# Reading an antibody interface on Gar1

Our target is the archaeal H/ACA RNA-protein complex protein Gar1: MNITYNVIENLKKLGTIINIRKDILIARSIKPPKIGEEVFDYRGTPIGHVTSIFGPVKSPYFRVRLKNDVKPKGYVFGGEYNGRGKEKGKKGVD

Our starting binder is an antibody Fv: VH: EVQLVESGGGLVQPGGSLRLSCAASGLTISDYDMSWVRQAPGKGLEWVSVFLASGRTNNADSVKGRFTISRDNSKNTLYLQMNSLRAEDTAVYYCARHDSSGAMDVWGQGTTVTVSS VL: DIQMTQSPSSLSASVGDRVTITCRASQSEYSVFNWYQQKPGKAPKLLIYAESNLESGVPSRFSGSGSGTDFTLTISSLQPEDFAIYYCQENDNRPLRYTFGPGTKVDIK

A model of the two together, with the target as the first chain:
Amino acid sequence: MNITYNVIENLKKLGTIINIRKDILIARSIKPPKIGEEVFDYRGTPIGHVTSIFGPVKSPYFRVRLKNDVKPKGYVFGGEYNGRGKEKGKKGVD
Amino acid sequence: EVQLVESGGGLVQPGGSLRLSCAASGLTISDYDMSWVRQAPGKGLEWVSVFLASGRTNNADSVKGRFTISRDNSKNTLYLQMNSLRAEDTAVYYCARHDSSGAMDVWGQGTTVTVSS
Amino acid sequence: DIQMTQSPSSLSASVGDRVTITCRASQSEYSVFNWYQQKPGKAPKLLIYAESNLESGVPSRFSGSGSGTDFTLTISSLQPEDFAIYYCQENDNRPLRYTFGPGTKVDIK
Repeated sequence: MNITYNVIENLKKLGTIINIRKDILIARSIKPPKIGEEVFDYRGTPIGHVTSIFGPVKSPYFRVRLKNDVKPKGYVFGGEYNGRGKEKGKKGVD
Repeated sequence: EVQLVESGGGLVQPGGSLRLSCAASGLTISDYDMSWVRQAPGKGLEWVSVFLASGRTNNADSVKGRFTISRDNSKNTLYLQMNSLRAEDTAVYYCARHDSSGAMDVWGQGTTVTVSS
Repeated sequence: DIQMTQSPSSLSASVGDRVTITCRASQSEYSVFNWYQQKPGKAPKLLIYAESNLESGVPSRFSGSGSGTDFTLTISSLQPEDFAIYYCQENDNRPLRYTFGPGTKVDIK
């Protein structure tokens, strides 16, 4: 399966990091976030998922539950890739 | 204090080989992505190779097939094996640590490689 | 491939001047941009990470900003120790690689 490469190739800035406290990250959105969406660092490494969205209608804030021992800086990234969620067999693991 | 110290540079003929070392102190090298960056005399900076904390690697196109980055966690040391050396590989070679944004926040002072007949 | 330019390639300035250096990339939505200072005979030093974040220990006269594919390093009041070469640098994830701009030399006027 090649979905991992598609996610990496289309991994875009999702939000600007505002604050991290323990395993909770708050970001200001660049792209519209979705609750449950997997969140990545700039390398495409999974770092957590979106748990809530709040604040302004345009460019809201969102919370990310971080995996253990991750300390991202600058940005968090989301998977907007060609063929995402539309076609089986194009989605990968890893 | 966090410190990176490169060694292994020297004079070598074209076609030769060298292995550079980067000894780390004040950090556990396996927790970080680590790179080699070089600078030819009077020129700008050029990224050479990365060893991700995960164990994945990638090389710049200019050195693919000739250079191999590696890590020895028990010695807390990063290596660059350089084979089939060319005159254009002449440079100061820096070891650098990436932070989680990908920026290189810790640098060694460099080791000089000269490839000359 | 990402191609980066820096402008100007060099400049002369006096102590106290406001200095602006611009880096331009072909795309920005996948990439993170950083700024480094290098003095003669020394290793580079990180100034700004992720476009606008000041690295710890770097004086507040340094700032970074970005819009679209244009990224700017500003020194609000140039000091004698700021005469150096400045590099922008891009982290790309397609594939994972790191690219330096050609550098901007800042000299004493």

The site runs from a helix bearing Ile8 to Asn10, through Leu11, into a strand carrying Lys12 and Lys13. It also includes the Asp41 to Gly44 loop, the Lys71 to Gly74 loop, and the strand residues Tyr75 and Phe77.

Every structure and binding effect here is a computational prediction rather than a measurement. Binder residues carry H: for heavy or L: for light and are numbered sequentially along each chain; target residues have no prefix. Each trial is compared with the reference, the best design so far.

## 1. Heavy 100, light 29

We begin with H:Ser100→Ile and L:Glu29→Pro. The predicted verdict is a badly impaired binder.

In CDR-H3, the serine hydrogen-bonds to the backbone of Lys71 and Lys73; isoleucine can only lie against that loop. In CDR-L1, proline keeps the backbone bond to Lys13 but gives up the salt bridge to Lys12. L:Glu51 also loses its bridge to Lys13. Shedding these polar links together may be the cost, though we cannot blame either mutation alone.

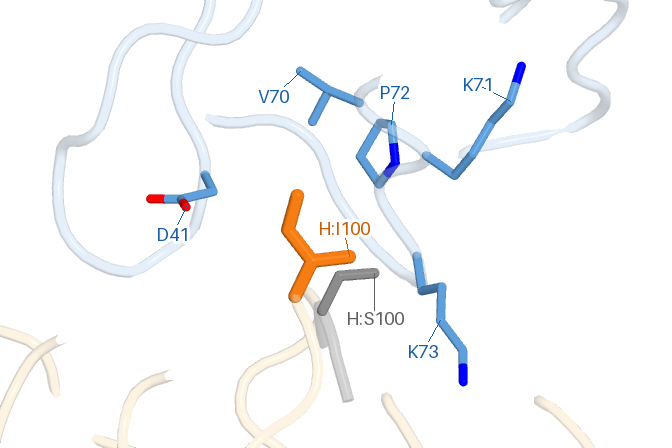
H:Ser100→Ile beside Lys71, Pro72 and Lys73, with the old side chain gray, the new one orange and target residues blue. The close-ups each come from a single predicted structure, whose polar contacts are dashed; a bond that most other predictions lack is treated as absent in the text.

## 2. Heavy 32, light 29

With H:Tyr32→Asp and L:Glu29→Ile, the binder is expected to hold Gar1 about as avidly as the reference, which stays.

Neither residue at H:32 makes lasting contact. L:Ile29 loses the salt bridge but still rests against Lys12 and keeps the backbone bond to Lys13. That suggests the charge at L:29 is dispensable.

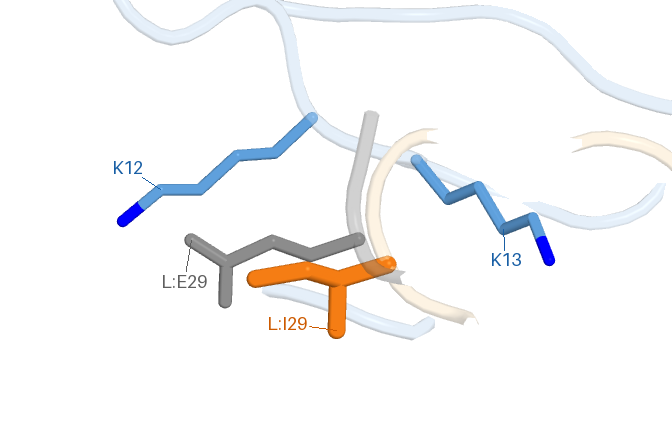
L:Glu29→Ile with Lys12 and Lys13.

## 3. Heavy 100, light 32 and 93

Next come H:Ser100→Ile, L:Val32→Lys and L:Asn93→Trp. The model says they greatly weaken the interface.

The variant cannot be placed reliably, so we know only what was there before. Besides the serine's hydrogen bonds, L:Val32 sits against Tyr75 and Phe77, and L:Asn93 bonds to the Tyr42 backbone. Burying a charge against those rings, or crowding in a tryptophan, could plausibly hurt.

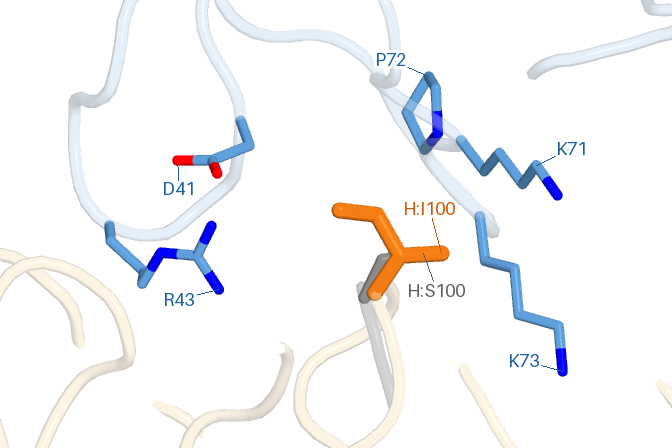
H:Ser100→Ile near Lys71, Pro72 and Lys73, with the variant laid onto the earlier design's pose.

## 4. Light 91 and 94

For L:Asn91→Ser with L:Arg94→Pro, the computed verdict is a roughly equivalent binder, and we keep the reference.

Both lie in CDR-L3. Serine touches Tyr42 as asparagine does, and proline settles against Glu9, which arginine only grazes. Around Tyr42, L:Val32, L:Asp92 and L:Pro95 gain contact while L:Leu96 loses it. The loop seems to have more than one way of holding this tyrosine.

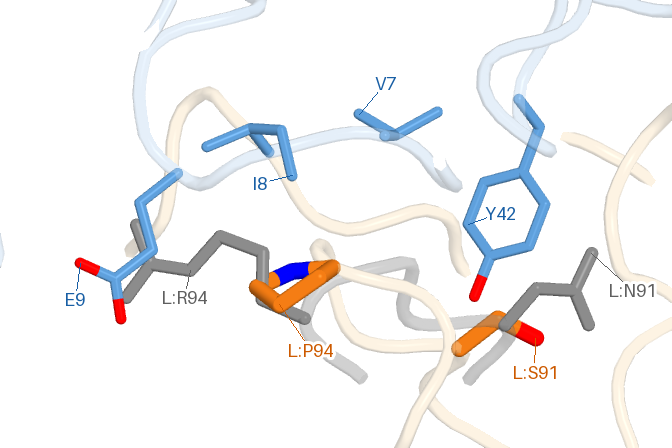
L:Arg94→Pro and L:Asn91→Ser with Ile8, Glu9 and Tyr42.

## 5. Heavy 99, light 49 and 94

The binder with H:Asp99→Ile, L:Tyr49→Arg and L:Arg94→Asn is predicted to bind far less avidly than the reference.

No dependable pose emerges. In the reference, H:Asp99 forms a salt bridge with Lys73 and the framework residue L:Tyr49 lies against that lysine, while L:Arg94 hardly reaches Glu9. Removing the lysine's acidic partner and adding a positive neighbour is a likely explanation, though neither change is isolated.

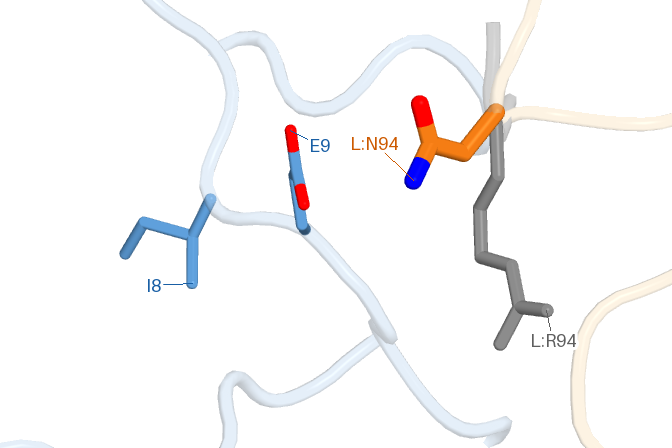
L:Arg94→Asn near Ile8 and Glu9.

## 6. Heavy 52 and 102, light 31

Now take H:Leu52→Val, H:Gly102→Asp and L:Ser31→Glu. The modelled interface is much weaker.

H:52 remains at the fringe of Arg43, and L:31 keeps its backbone bond to Lys13. H:Asp102 gains a hydrogen bond and packing with Tyr42, which glycine scarcely reaches. But the binder shifts: H:Ser100 loses its bond to Lys73, and L:Glu51 loses its Lys13 bridge and its packing with Tyr75. The local gain apparently cannot pay for those losses.

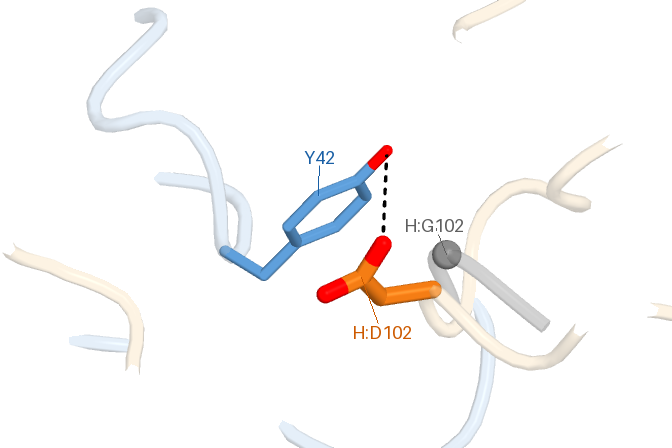
H:Gly102→Asp beside Tyr42.

## 7. Light 30, 31 and 94

L:Tyr30→His, L:Ser31→Asn and L:Arg94→Leu give a binder predicted to be about equivalent, so the reference stands.

The tyrosine spreads across Asn10, Leu11 and Lys12; histidine instead hydrogen-bonds to the Leu11 backbone, perhaps an even trade. L:31 still bonds to Lys13 through its main chain, and L:Leu94 only brushes Ile8.

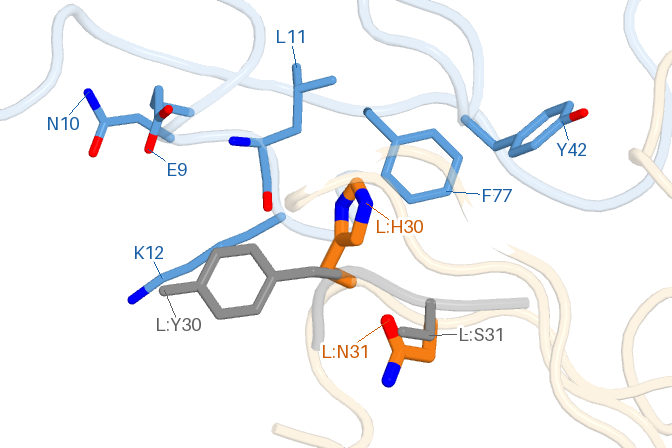
L:Tyr30→His and L:Ser31→Asn with Asn10, Leu11 and Lys12.

## 8. Heavy 100, light 93 and 96

With H:Ser100→Ile, L:Asn93→Arg and L:Leu96→Lys, the binder is expected to bind more avidly. All three carry forward into a new reference.

Where asparagine bonds only to the Tyr42 backbone, L:Arg93 reaches the backbones of Ile8, Leu11 and Tyr42, and lies against Tyr42 and Phe77. Its long chain and hydrogen-donating tip suit aromatic rings bordered by carbonyls. H:Ile100 trades hydrogen bonds for packing with Arg43 and Lys73, and L:Lys96 keeps Tyr42 but lets go of Arg43.

Elsewhere, salt bridges from H:Asp33 to Arg43 and L:Glu51 to Lys13 disappear, while H:Asp31 gains a backbone bond to Arg43. The arginine is a tempting explanation, but it is not tested alone. Notice that H:Ile100 also appears in two poor variants, so its company seems to matter.

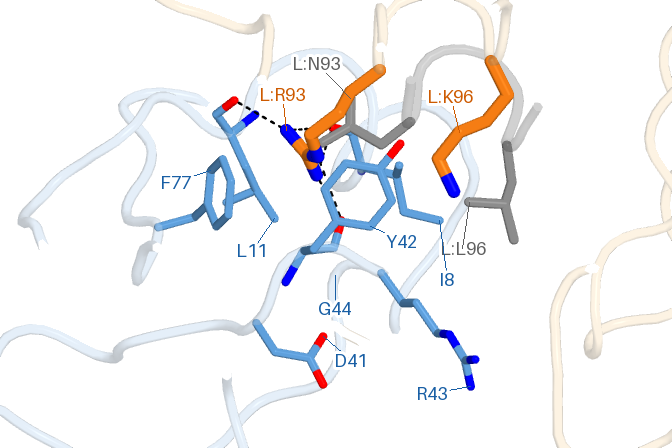
L:Asn93→Arg and L:Leu96→Lys with Ile8, Leu11, Tyr42, Arg43 and Phe77.

## 9. Light 29 and 94

We turn to L:Glu29→Pro and L:Arg94→Lys. The model says they strengthen the interface, and both join the reference.

Proline again drops the Lys12 salt bridge while preserving the packing and the Lys13 backbone bond. L:Lys94 exchanges arginine's contact with Glu9 for a hydrogen bond to Asn10. That bond may help, as may a stiffer CDR-L1. Either way, trial 1 was no general verdict on this proline.

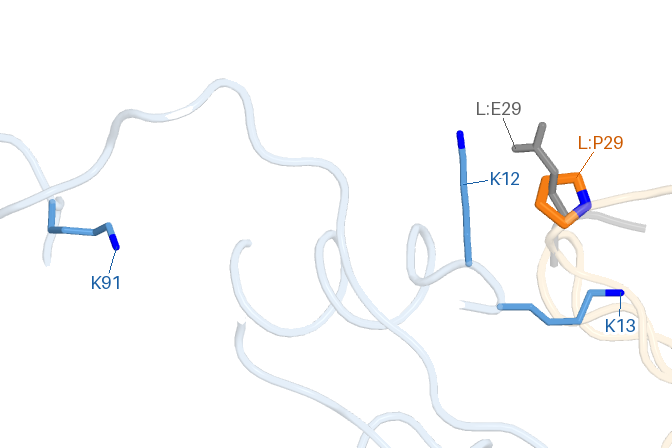
L:Glu29→Pro with Lys12 and Lys13.

## 10. Heavy 56 and 100, light 30

For H:Arg56→Leu, H:Ile100→Leu and L:Tyr30→Leu, the predicted verdict is a severely impaired binder.

H:56 loses only a glancing contact. H:Leu100 keeps Arg43 and Pro72 but exchanges Asp41 and Lys73 for Lys71. L:Leu30 hardly reaches the surface tyrosine covers, and L:Ser28 and L:Pro29 lose their backbone bonds to Lys13. Leucine offers neither tyrosine's broad ring nor histidine's hydrogen bond, which may let CDR-L1 peel away.

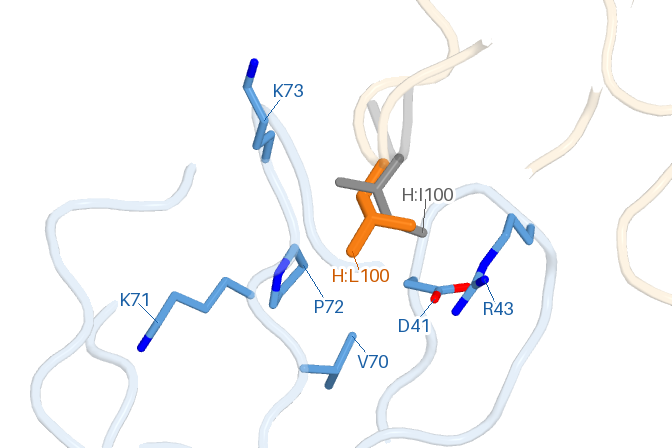
H:Ile100→Leu among Asp41, Arg43, Lys71, Pro72 and Lys73.

## 11. Light 29, 30 and 93

The binder with L:Pro29→Arg, L:Tyr30→Leu and L:Arg93→Gly should, by prediction, bind far less avidly.

L:Arg29 loses hold of Lys12 and Lys13, possibly repelled by their charge. L:Leu30 merely skims Lys13, and L:Ser28 loses its bond there. Glycine at L:93 gives up the arginine's whole network. With both light-chain loops loosened, we cannot apportion the damage.

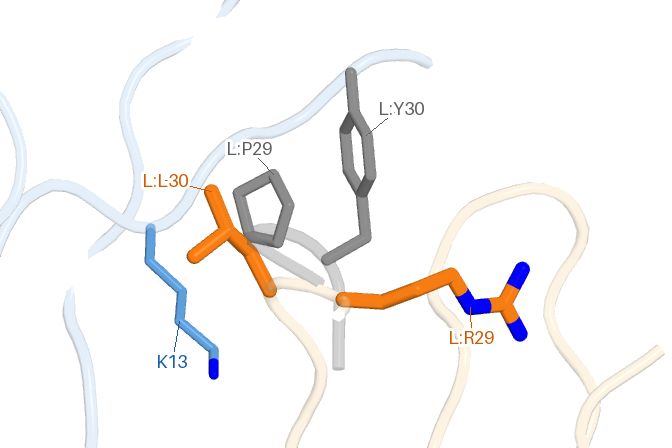
L:Tyr30→Leu and L:Pro29→Arg near Lys13, with the old binder laid onto the new pose.

## 12. Heavy 98, light 53

The model says H:His98→Ile with L:Asn53→Lys leaves the interface about as strong, so neither is kept.

H:98 makes no persistent contact either way. In CDR-L2, asparagine just reaches Gly74, whereas lysine extends to bond with the Ile17 backbone. An exposed bond at the rim may add little, since water can serve as well.

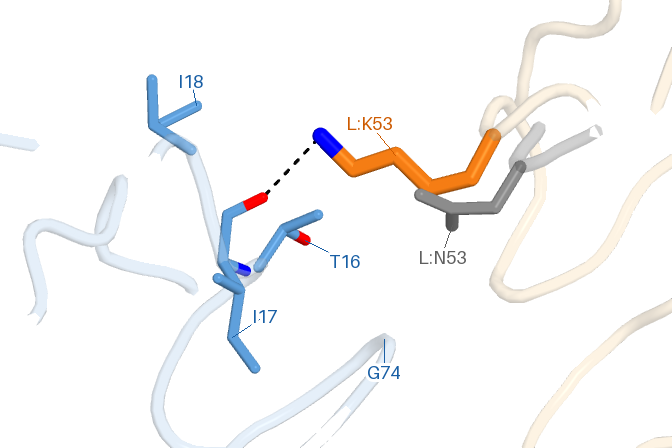
L:Asn53→Lys with Ile17 and Gly74.

## 13. Light 29 and 93

For L:Pro29→Trp with L:Arg93→Phe, the computed verdict is a greatly impaired binder.

Tryptophan keeps the Lys13 backbone bond but leaves Lys12 for the target's Ile30 and Lys31. Phenylalanine nestles against Leu11, Tyr42 and Phe77, yet cannot make arginine's hydrogen bonds. L:Lys94 also loses Asn10. Filling the space at L:93 appears insufficient, although the tryptophan may share the blame.

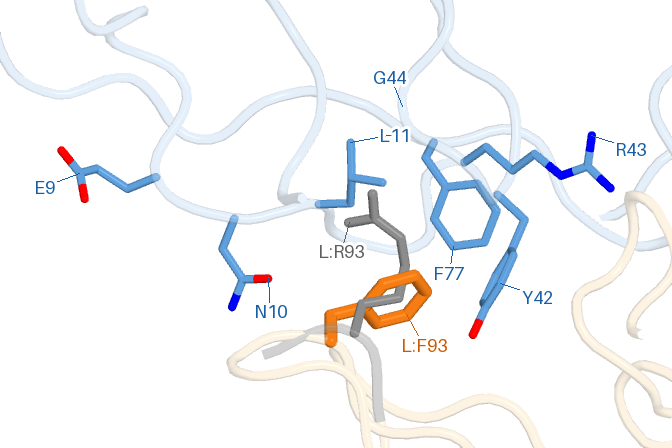
L:Arg93→Phe with Leu11, Tyr42 and Phe77.

## 14. Light 53 and 92

With L:Asn53→Lys and L:Asp92→Asn, the binder is expected to bind about as avidly as the reference, which remains.

The lysine again finds the Ile17 backbone, again without evident benefit. L:92 goes from a faint touch on Tyr42 to no regular contact, so its charge seems to matter little.

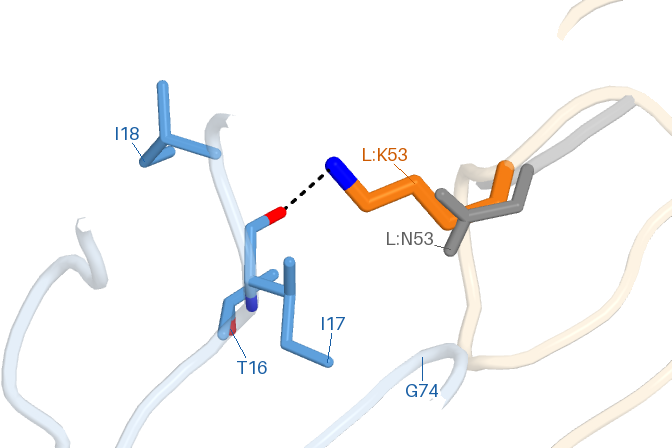
L:Asn53→Lys near Thr16, Ile17, Ile18 and Gly74.

## 15. Heavy 101, light 50

Here we have H:Ser101→Gly and L:Ala50→Ser. The model says they sharply weaken the interface.

H:Ser101 rests against Lys73 and L:Ala50 against Gly74 and Tyr75; the replacements lose these contacts. H:Ile100 also comes off Arg43 and Lys73, and L:Ser28 off Lys13. Glycine may loosen CDR-H3, and a hydroxyl may suit alanine's snug seat poorly.

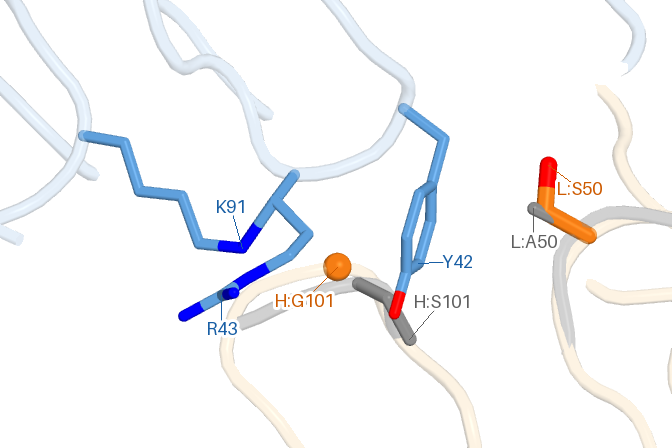
L:Ala50→Ser and H:Ser101→Gly with Tyr42, Arg43 and Lys91, the old binder laid onto the new pose.

## What Gar1 asks of a binder

The best design comes from trial 9, carrying H:Ser100→Ile, L:Glu29→Pro, L:Asn93→Arg, L:Arg94→Lys and L:Leu96→Lys. It is predicted to bind far better than the start, with a confidently modelled interface.

Its sequence is: VH: EVQLVESGGGLVQPGGSLRLSCAASGLTISDYDMSWVRQAPGKGLEWVSVFLASGRTNNADSVKGRFTISRDNSKNTLYLQMNSLRAEDTAVYYCARHDISGAMDVWGQGTTVTVSS VL: DIQMTQSPSSLSASVGDRVTITCRASQSPYSVFNWYQQKPGKAPKLLIYAESNLESGVPSRFSGSGSGTDFTLTISSLQPEDFAIYYCQENDRKPKRYTFGPGTKVDIK

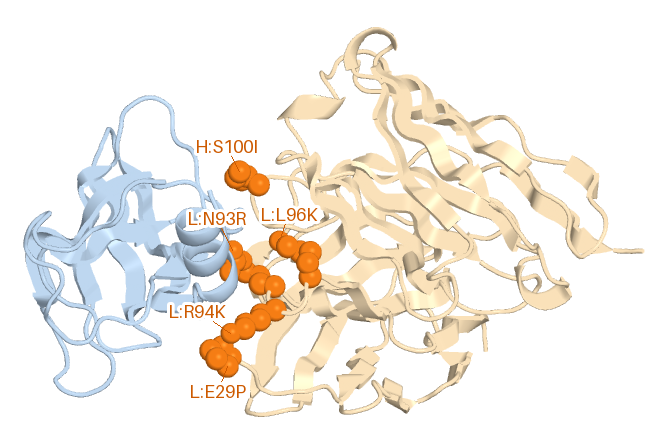
The whole final complex, with Gar1 pale blue, the binder pale orange and side chains that differ from the start as orange spheres.

The predictions favor arginine at L:93, bonding to the Ile8, Leu11 and Tyr42 backbones beside Phe77, with L:Lys94 reaching Asn10. They favor keeping CDR-L1's main chain against Lys13, with proline at L:29 and tyrosine at L:30, where histidine is tolerated in an earlier background. Around Lys73 they favor the acids H:Asp99 and L:Glu55, with packing from H:Ile100, H:Ser101 and L:Tyr49. Against Tyr75, they favor the small nonpolar L:Val32 and L:Ala50.

They caution against leucine at L:30, losing the hydrogen-bond donors at L:93, and putting positive charge beside Lys12 or Lys73. Extra bonds at the rim seem to buy little. Since every trial combines mutations, these preferences remain inferences that may depend on their neighbours.